# Mutating a minibinder against a DUF7694 domain-containing protein

The target is a bacterial DUF7694 domain-containing protein, possibly just one domain of it.

Target sequence: MKPVYLGEVWPGCKAYRFGECTVLVERHRKIGWHMSISHPNRYPTWDEIRDARYELVPDDVTMAMLLPPRREYVNLHQNCFHLHEIKE

Starting binder: GIRYLMFGMRPPKRPNETRFVKIERDGDRFIVRIADIDIDTDKVEAEIYNPTRDELEELLDELLRQ

Predicted complex (target, then binder):
Amino acid sequence: MKPVYLGEVWPGCKAYRFGECTVLVERHRKIGWHMSISHPNRYPTWDEIRDARYELVPDDVTMAMLLPPRREYVNLHQNCFHLHEIKE
Amino acid sequence: GIRYLMFGMRPPKRPNETRFVKIERDGDRFIVRIADIDIDTDKVEAEIYNPTRDELEELLDELLRQ
């Protein structure tokens, strides 16, 4: 499946349509790669997350799932997963 | 340094819209970036705010009400 590029939502952050999902990919000089994937009505599946990561982030980058923030923000994590670059 | 906090979507305003909210600390304030993407039309809209903590709580409450 090929992502469809939708442009930059803000400088350095590119948006893509990936099947039924929307994906943001950002490369931050200090933090590294960051990928967010969302669907309007449900959480993305693991296959969707894996395939988007494969297509949009270089293979040589180690990515980990960002843990949800504190409990008071739980509603802001509906339907979205975030991956971020880790070192070593 | 600044940590990226990318929150998941709250319910979108429209059935086929996704919303991304990124919140970063900016000293005693925050930088909030909001991107709305319509999955049917591929239309992209973006906003940026620079709230205090109290204003951030109000902003998020409003976004969740929409």
């Amino acid at each position: 499946m090929k992502p469809v590029y939708l442009g930059e939502v803000w400088p350095g952050c590119k948006a893509y349509r990936f099947g039924e999902c929307t994906v943001l990919v950002e490369r931050h000089r200090k933090i590294g790669w960051h990928m967010s994937i969302s669907h309007p009505n449900r959480y993305p599946t693991w296959d969707e997350i894996r395939d988007a990561r494969y297509e949009l982030v270089p293979d040589d980058v180690t990515m980990a799932m960002l843990l949800p923030p504190r409990r008071e923000y739980v509603n802001l994590h509906q339907n979205c997963f975030h991956l971020h670059e880790i070192k070593e | 340094g600044i940590r990226y906090l990318m929150f998941g979507m709250r319910p979108p305003k429209r059935p086929n819209e996704t919303r991304f909210v990124k919140i970063e600390r900016d000293g005693d304030r925050f930088i909030v970036r909001i991107a709305d993407i319509d999955i049917d039309t591929d239309k992209v809209e973006a906003e940026i705010y620079n709230p205090t903590r109290d204003e951030l709580e109000e902003l998020l409450d409003e976004l969740l009400r929409q």

All structures here, and all judgments of whether a mutation helps binding, are computed rather than measured.

## G to R at position 8, M to F at position 9

What is the predicted binding outcome of these two binder mutations?

Result: A large reduction from the start. Neither G8 nor M9, in the first strand, holds a steady target contact, yet the candidate cannot be placed reliably. Lost contacts do not explain this; added bulk might.

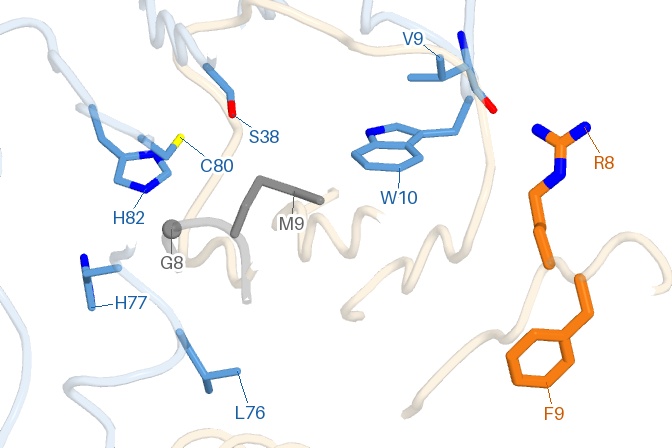
Binder G8 to R and M9 to F on the earlier pose, near target L76, H77 and C80 (old side chains gray, new orange, target blue). Only one of the repeated predictions is pictured each time, with dashes for its possible hydrogen bonds; a bond that most other predictions lack is treated as absent in the text.

## I to S at position 37, V to W at position 44

In which direction does predicted binding move with this pair?

Result: Sharply downward. Binder I37, in the third strand, rests against target T22, and V44, in the fourth, against target L6 and V9. Shrinking one and enlarging the other may spoil that fit, and no dependable complex emerges.

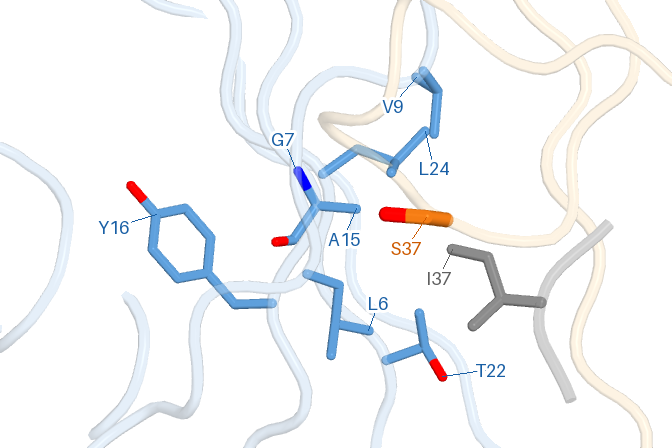
Binder I37 to S on the earlier pose, near target T22 and L24.

## F to Y at position 20

What happens to predicted affinity when the binder takes Y20?

Result: It falls steeply. F20, in the second strand, nestles among target T22, L24, S36, S38 and C80. Tyrosine adds only a hydroxyl, yet the binding mode becomes uncertain, suggesting little room for a polar group here.

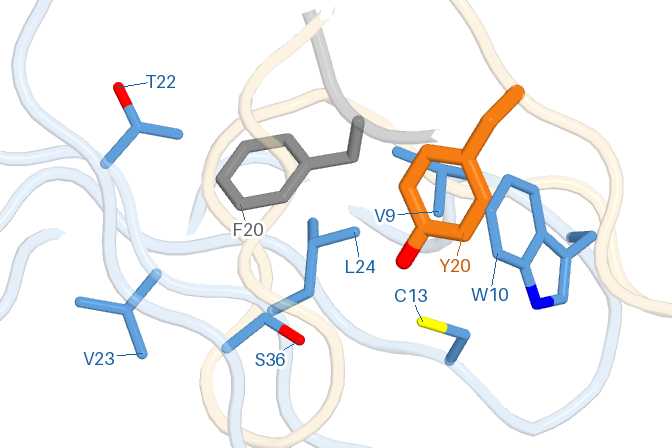
Binder F20 to Y on the earlier pose, near target T22, L24 and S36.

## T to I at position 18

Would skipping the I18 candidate mean missing a better predicted binder?

Result: Yes, it is predicted to bind better. T18, in the second strand, hydrogen-bonds to target T22 and touches target S38, H39 and P40. I18 keeps only the S38 contact, and binder L60 loses target L76. However, binder Y4 gains target H34, and binder R10 meets target P40, hydrogen-bonding to its backbone. The benefit may come from this resettling. I18 is carried forward in the best design so far.

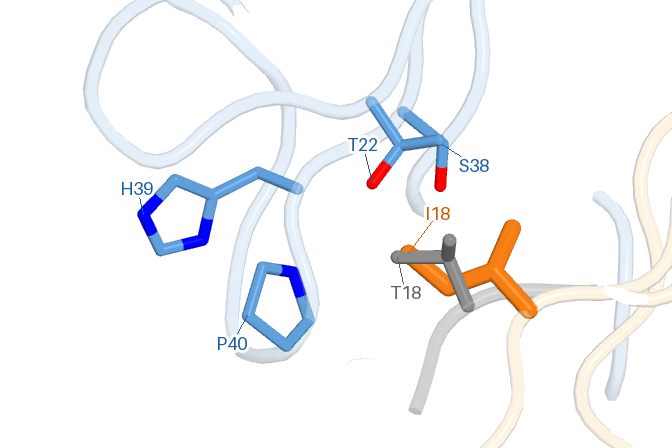
Binder T18 to I, near target T22, S38, H39 and P40.

## R to Y at position 33, A to W at position 35

Is this candidate expected to bind worse than the best design so far?

Result: Yes, much worse. Both original third-strand residues touch target W10, and A35 also meets target V9. Two aromatic rings may crowd this patch, and the candidate finds no convincing placement.

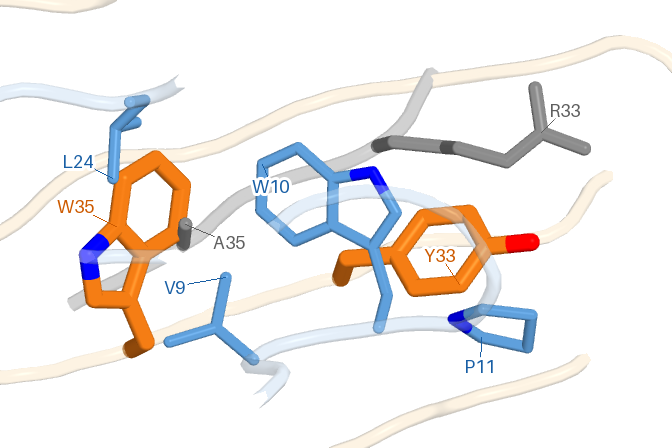
Binder R33 to Y and A35 to W, near target V9 and W10.

## A to Y at position 35, D to I at position 42

What would you anticipate from these mutations together?

Result: A large predicted decline, with no trustworthy complex. Position 35 again gains bulk beside target V9 and W10. Binder D42, in the fourth strand, touches target L6 and forms a salt bridge with target R17, which isoleucine cannot make. Either mutation could be responsible.

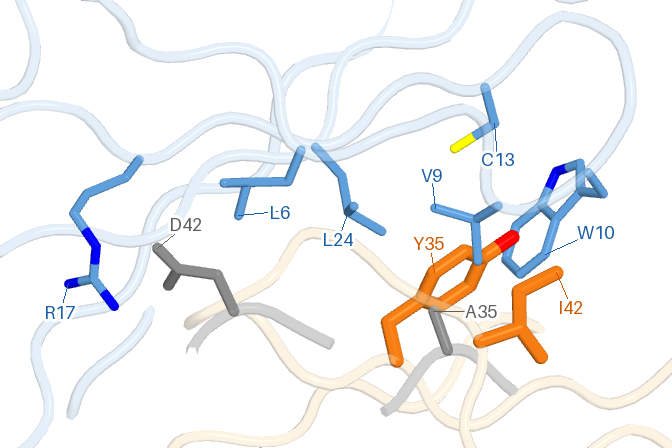
Binder A35 to Y and D42 to I on the earlier pose, near target V9, W10 and R17.

## F to W at position 7, I to L at position 39

What is the computed binding outcome of this pair?

Result: A reduction. First-strand F7 only grazes target H82, while loop residue I39 touches target P40 and makes a backbone hydrogen bond to target R17. Both mutations conserve chemistry, and the candidate's uncertain placement leaves the loss unexplained.

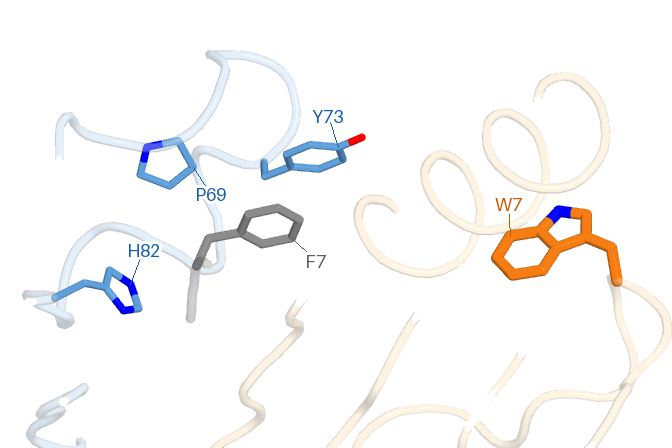
Binder F7 to W on the earlier pose, near target P69, Y73 and H82.

## F to H at position 20, L to I at position 60

Which way does modelled binding move with H20 and I60?

Result: Far downward, without a reliable bound structure. Histidine, like tyrosine, brings polarity to F20's site around target L24, which may be the problem. Binder L60, a helix residue touching target Y73, changes too, so the cause is not isolated.

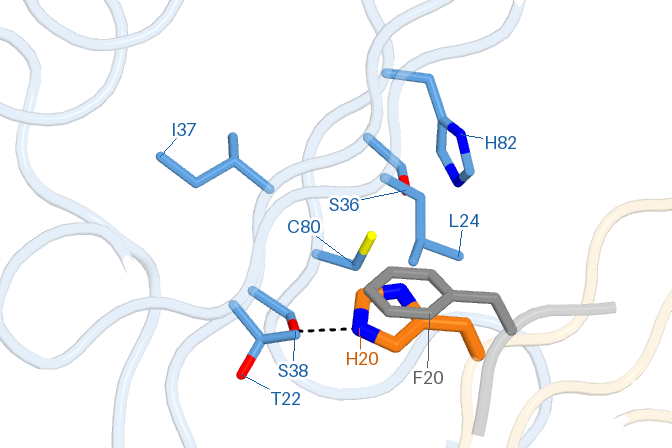
Binder F20 to H, near target T22, L24 and S36.

## Y to W at position 4, R to L at position 10

What happens to computed affinity when both mutations enter the binder?

Result: It drops greatly, and the docking is unclear. First-strand Y4 lies against target I31 and H34, where tryptophan may fit poorly. In the binder's loop, a leucine side chain cannot replace R10 as a hydrogen-bond donor to target P40.

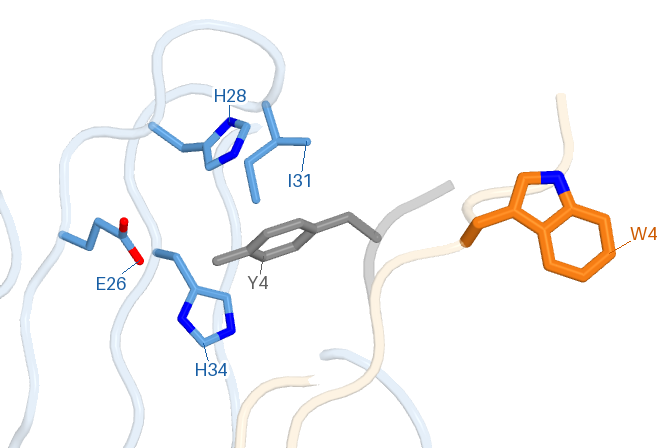
Binder Y4 to W, near target E26, H28, I31 and H34.

## R to S at position 33

Would leaving out the S33 candidate cost us a better binder?

Result: No, predicted binding is about the same. Serine still touches target W10, although binder I39 loses its hydrogen bond to target R17. Arginine's length and charge seem dispensable here, but the best design so far retains R33.

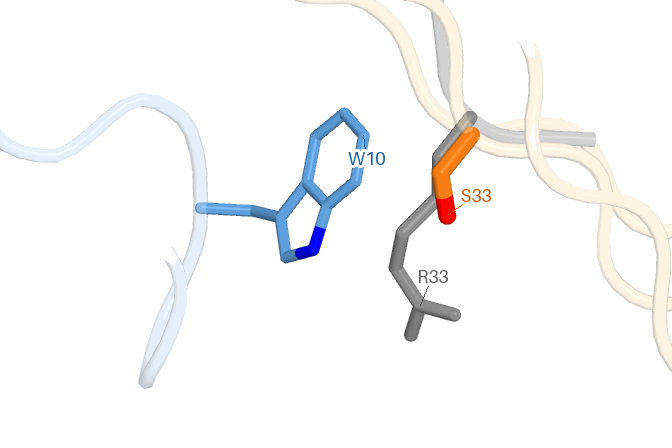
Binder R33 to S, beside target W10.

## P to F at position 12, I to L at position 34

Is the candidate with F12 and L34 predicted to bind worse?

Result: Yes, far worse, with no clear binding mode. Loop residue P12 has no lasting target contact, and third-strand I34 merely brushes target W10. Contacts explain little; the binder's own fold may suffer.

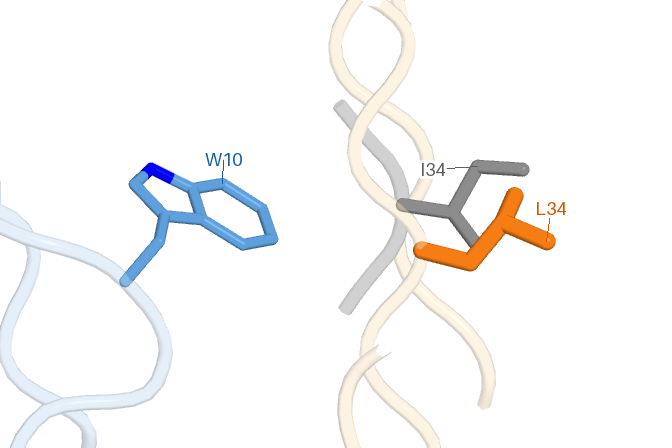
Binder I34 to L, beside target W10.

## M to W at position 6, A to V at position 46

What would you expect from W6 and V46 in the binder?

Result: A decline in predicted binding. First-strand M6 fits against target H34, L66 and H82, and fourth-strand A46 against target V9. A rigid ring may not fit where flexible methionine does, but the modelled complex is too uncertain to tell.

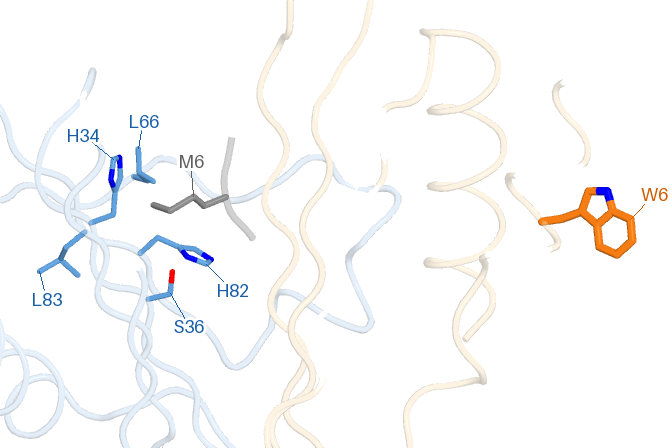
Binder M6 to W on the earlier pose, near target H34, L66 and H82.

## G to V at position 8, R to H at position 33

What is the modelled binding outcome with V8 and H33?

Result: A large improvement. G8 only skims the target, whereas V8 touches target C80 and forms backbone-to-backbone hydrogen bonds with target L76 and Q78. Valine favors an extended backbone, which may encourage this pairing. H33 keeps the contact with target W10.

Binder M6 gains target W10 and binder E24 gains target H28, while F20 loses target S38 and C80. Neither mutation is tested alone, and both join I18 in the best design so far.

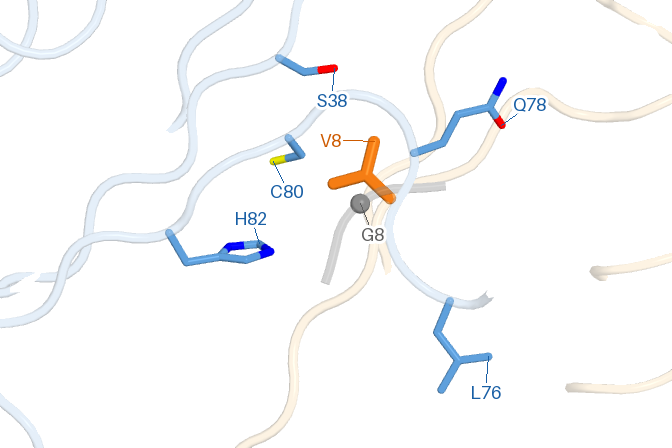
Binder G8 to V, near target L76, Q78 and C80.

## V to P at position 8, M to L at position 9

In which direction do these mutations send predicted binding?

Result: Steeply downward, leaving no credible placement. Proline lacks a backbone NH and disrupts strands, so it probably breaks V8's pairing with target L76 and Q78. Binder M9 has no stable target contact, though its mutation may contribute.

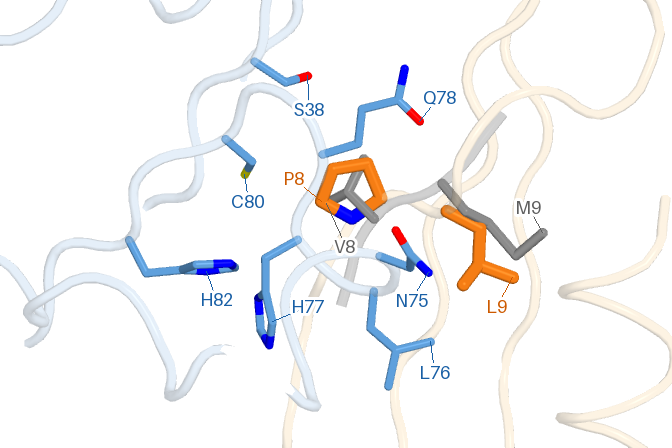
Binder V8 to P and M9 to L, near target L76, H77 and Q78.

## L to V at position 5, I to F at position 37

What becomes of predicted affinity with V5 and F37?

Result: It falls sharply, and the complex is poorly defined. First-strand L5 hardly reaches target Y73, while I37 sits against target T22. Candidates with smaller and larger residues at 37 both lose, suggesting a size preference, although each carries a second mutation.

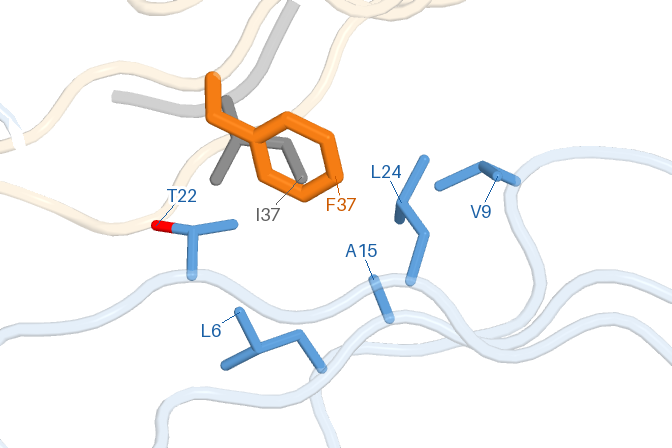
Binder I37 to F, near target A15, T22 and L24.

## E to Y at position 24, I to D at position 34

Would dropping this candidate mean overlooking a better binder?

Result: No, predicted binding is much weaker, with no settled arrangement. Second-strand E24 hydrogen-bonds to target H28, a link tyrosine may lose. I34 scarcely meets target W10, so a charge there may instead destabilize the binder itself.

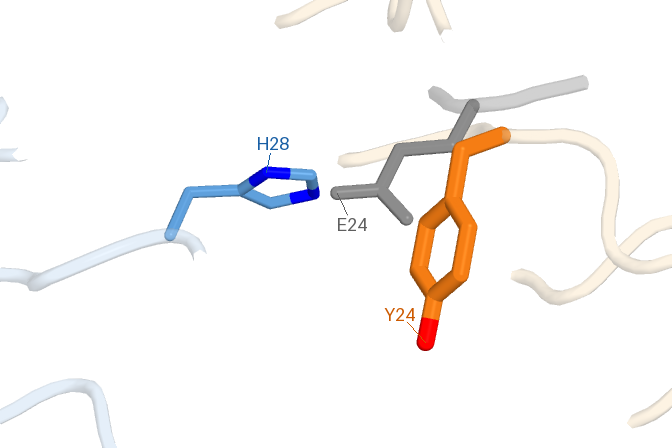
Binder E24 to Y, beside target H28.

## F to M at position 7, A to T at position 46

Is the candidate with M7 and T46 expected to bind worse?

Result: No, better. F7 touches target L76, whereas M7 meets target V74, and T46 sits against target V9, which A46 by now only grazes. Binder L5 gains target E72. Binder M6 pairs backbones with target E72 and touches target Y73, leaving target H34 and H82. E24 loses its packing against target H28 but keeps the hydrogen bond. Longer strand pairing may explain the gain, though neither mutation is isolated. Both are kept.

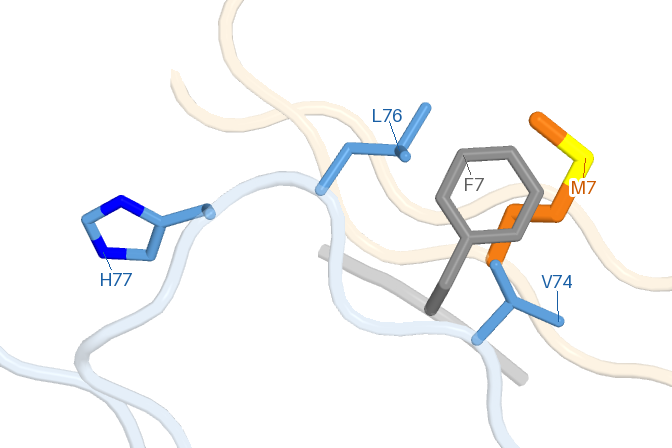
Binder F7 to M, near target V74, L76 and H77.

## What the target wants from a binder

The best design overall carries M7, V8, I18, H33 and T46. It is predicted to bind far better than the start, through a confidently modelled interface.

Final binder: GIRYLMMVMRPPKRPNEIRFVKIERDGDRFIVHIADIDIDTDKVETEIYNPTRDELEELLDELLRQ

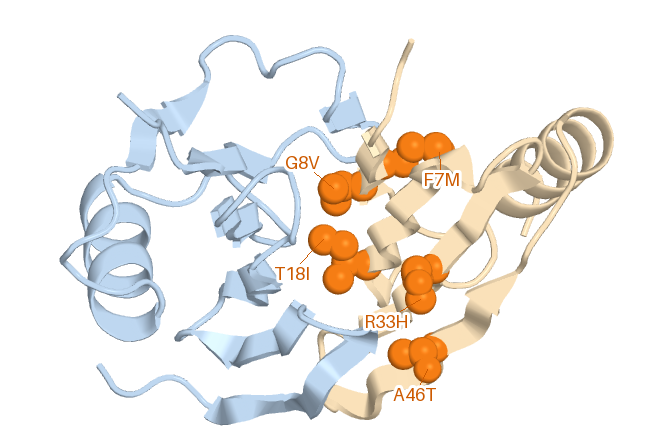
The final complex, with the target pale blue, the binder pale orange and the mutated side chains as orange spheres.

The predictions favor a first strand whose backbone, at M6 and V8, pairs with target E72, V74, L76 and H77. Strand-friendly valine at 8 and methionine at 7 suit this arrangement. On either side, binder Y4 hydrogen-bonds to target E26 and H34, and binder R10 to target P40.

They also favor a nonpolar center: binder I18, F20 and I37 around target T22, with small A35 and T46 against target V9. Charged residues complete the interface, with binder K22 meeting target E26, D42 meeting target R17, and E24 meeting target H28. Position 33 reaches target W10 as arginine, serine or histidine.

The clearest thing to avoid is a more polar ring at binder position 20. On the weaker evidence of paired mutations, the predictions also disfavor proline or arginine at 8, aromatic bulk at 35, resizing 37, replacing I34, and tryptophan at 4, 6, 7 or 44.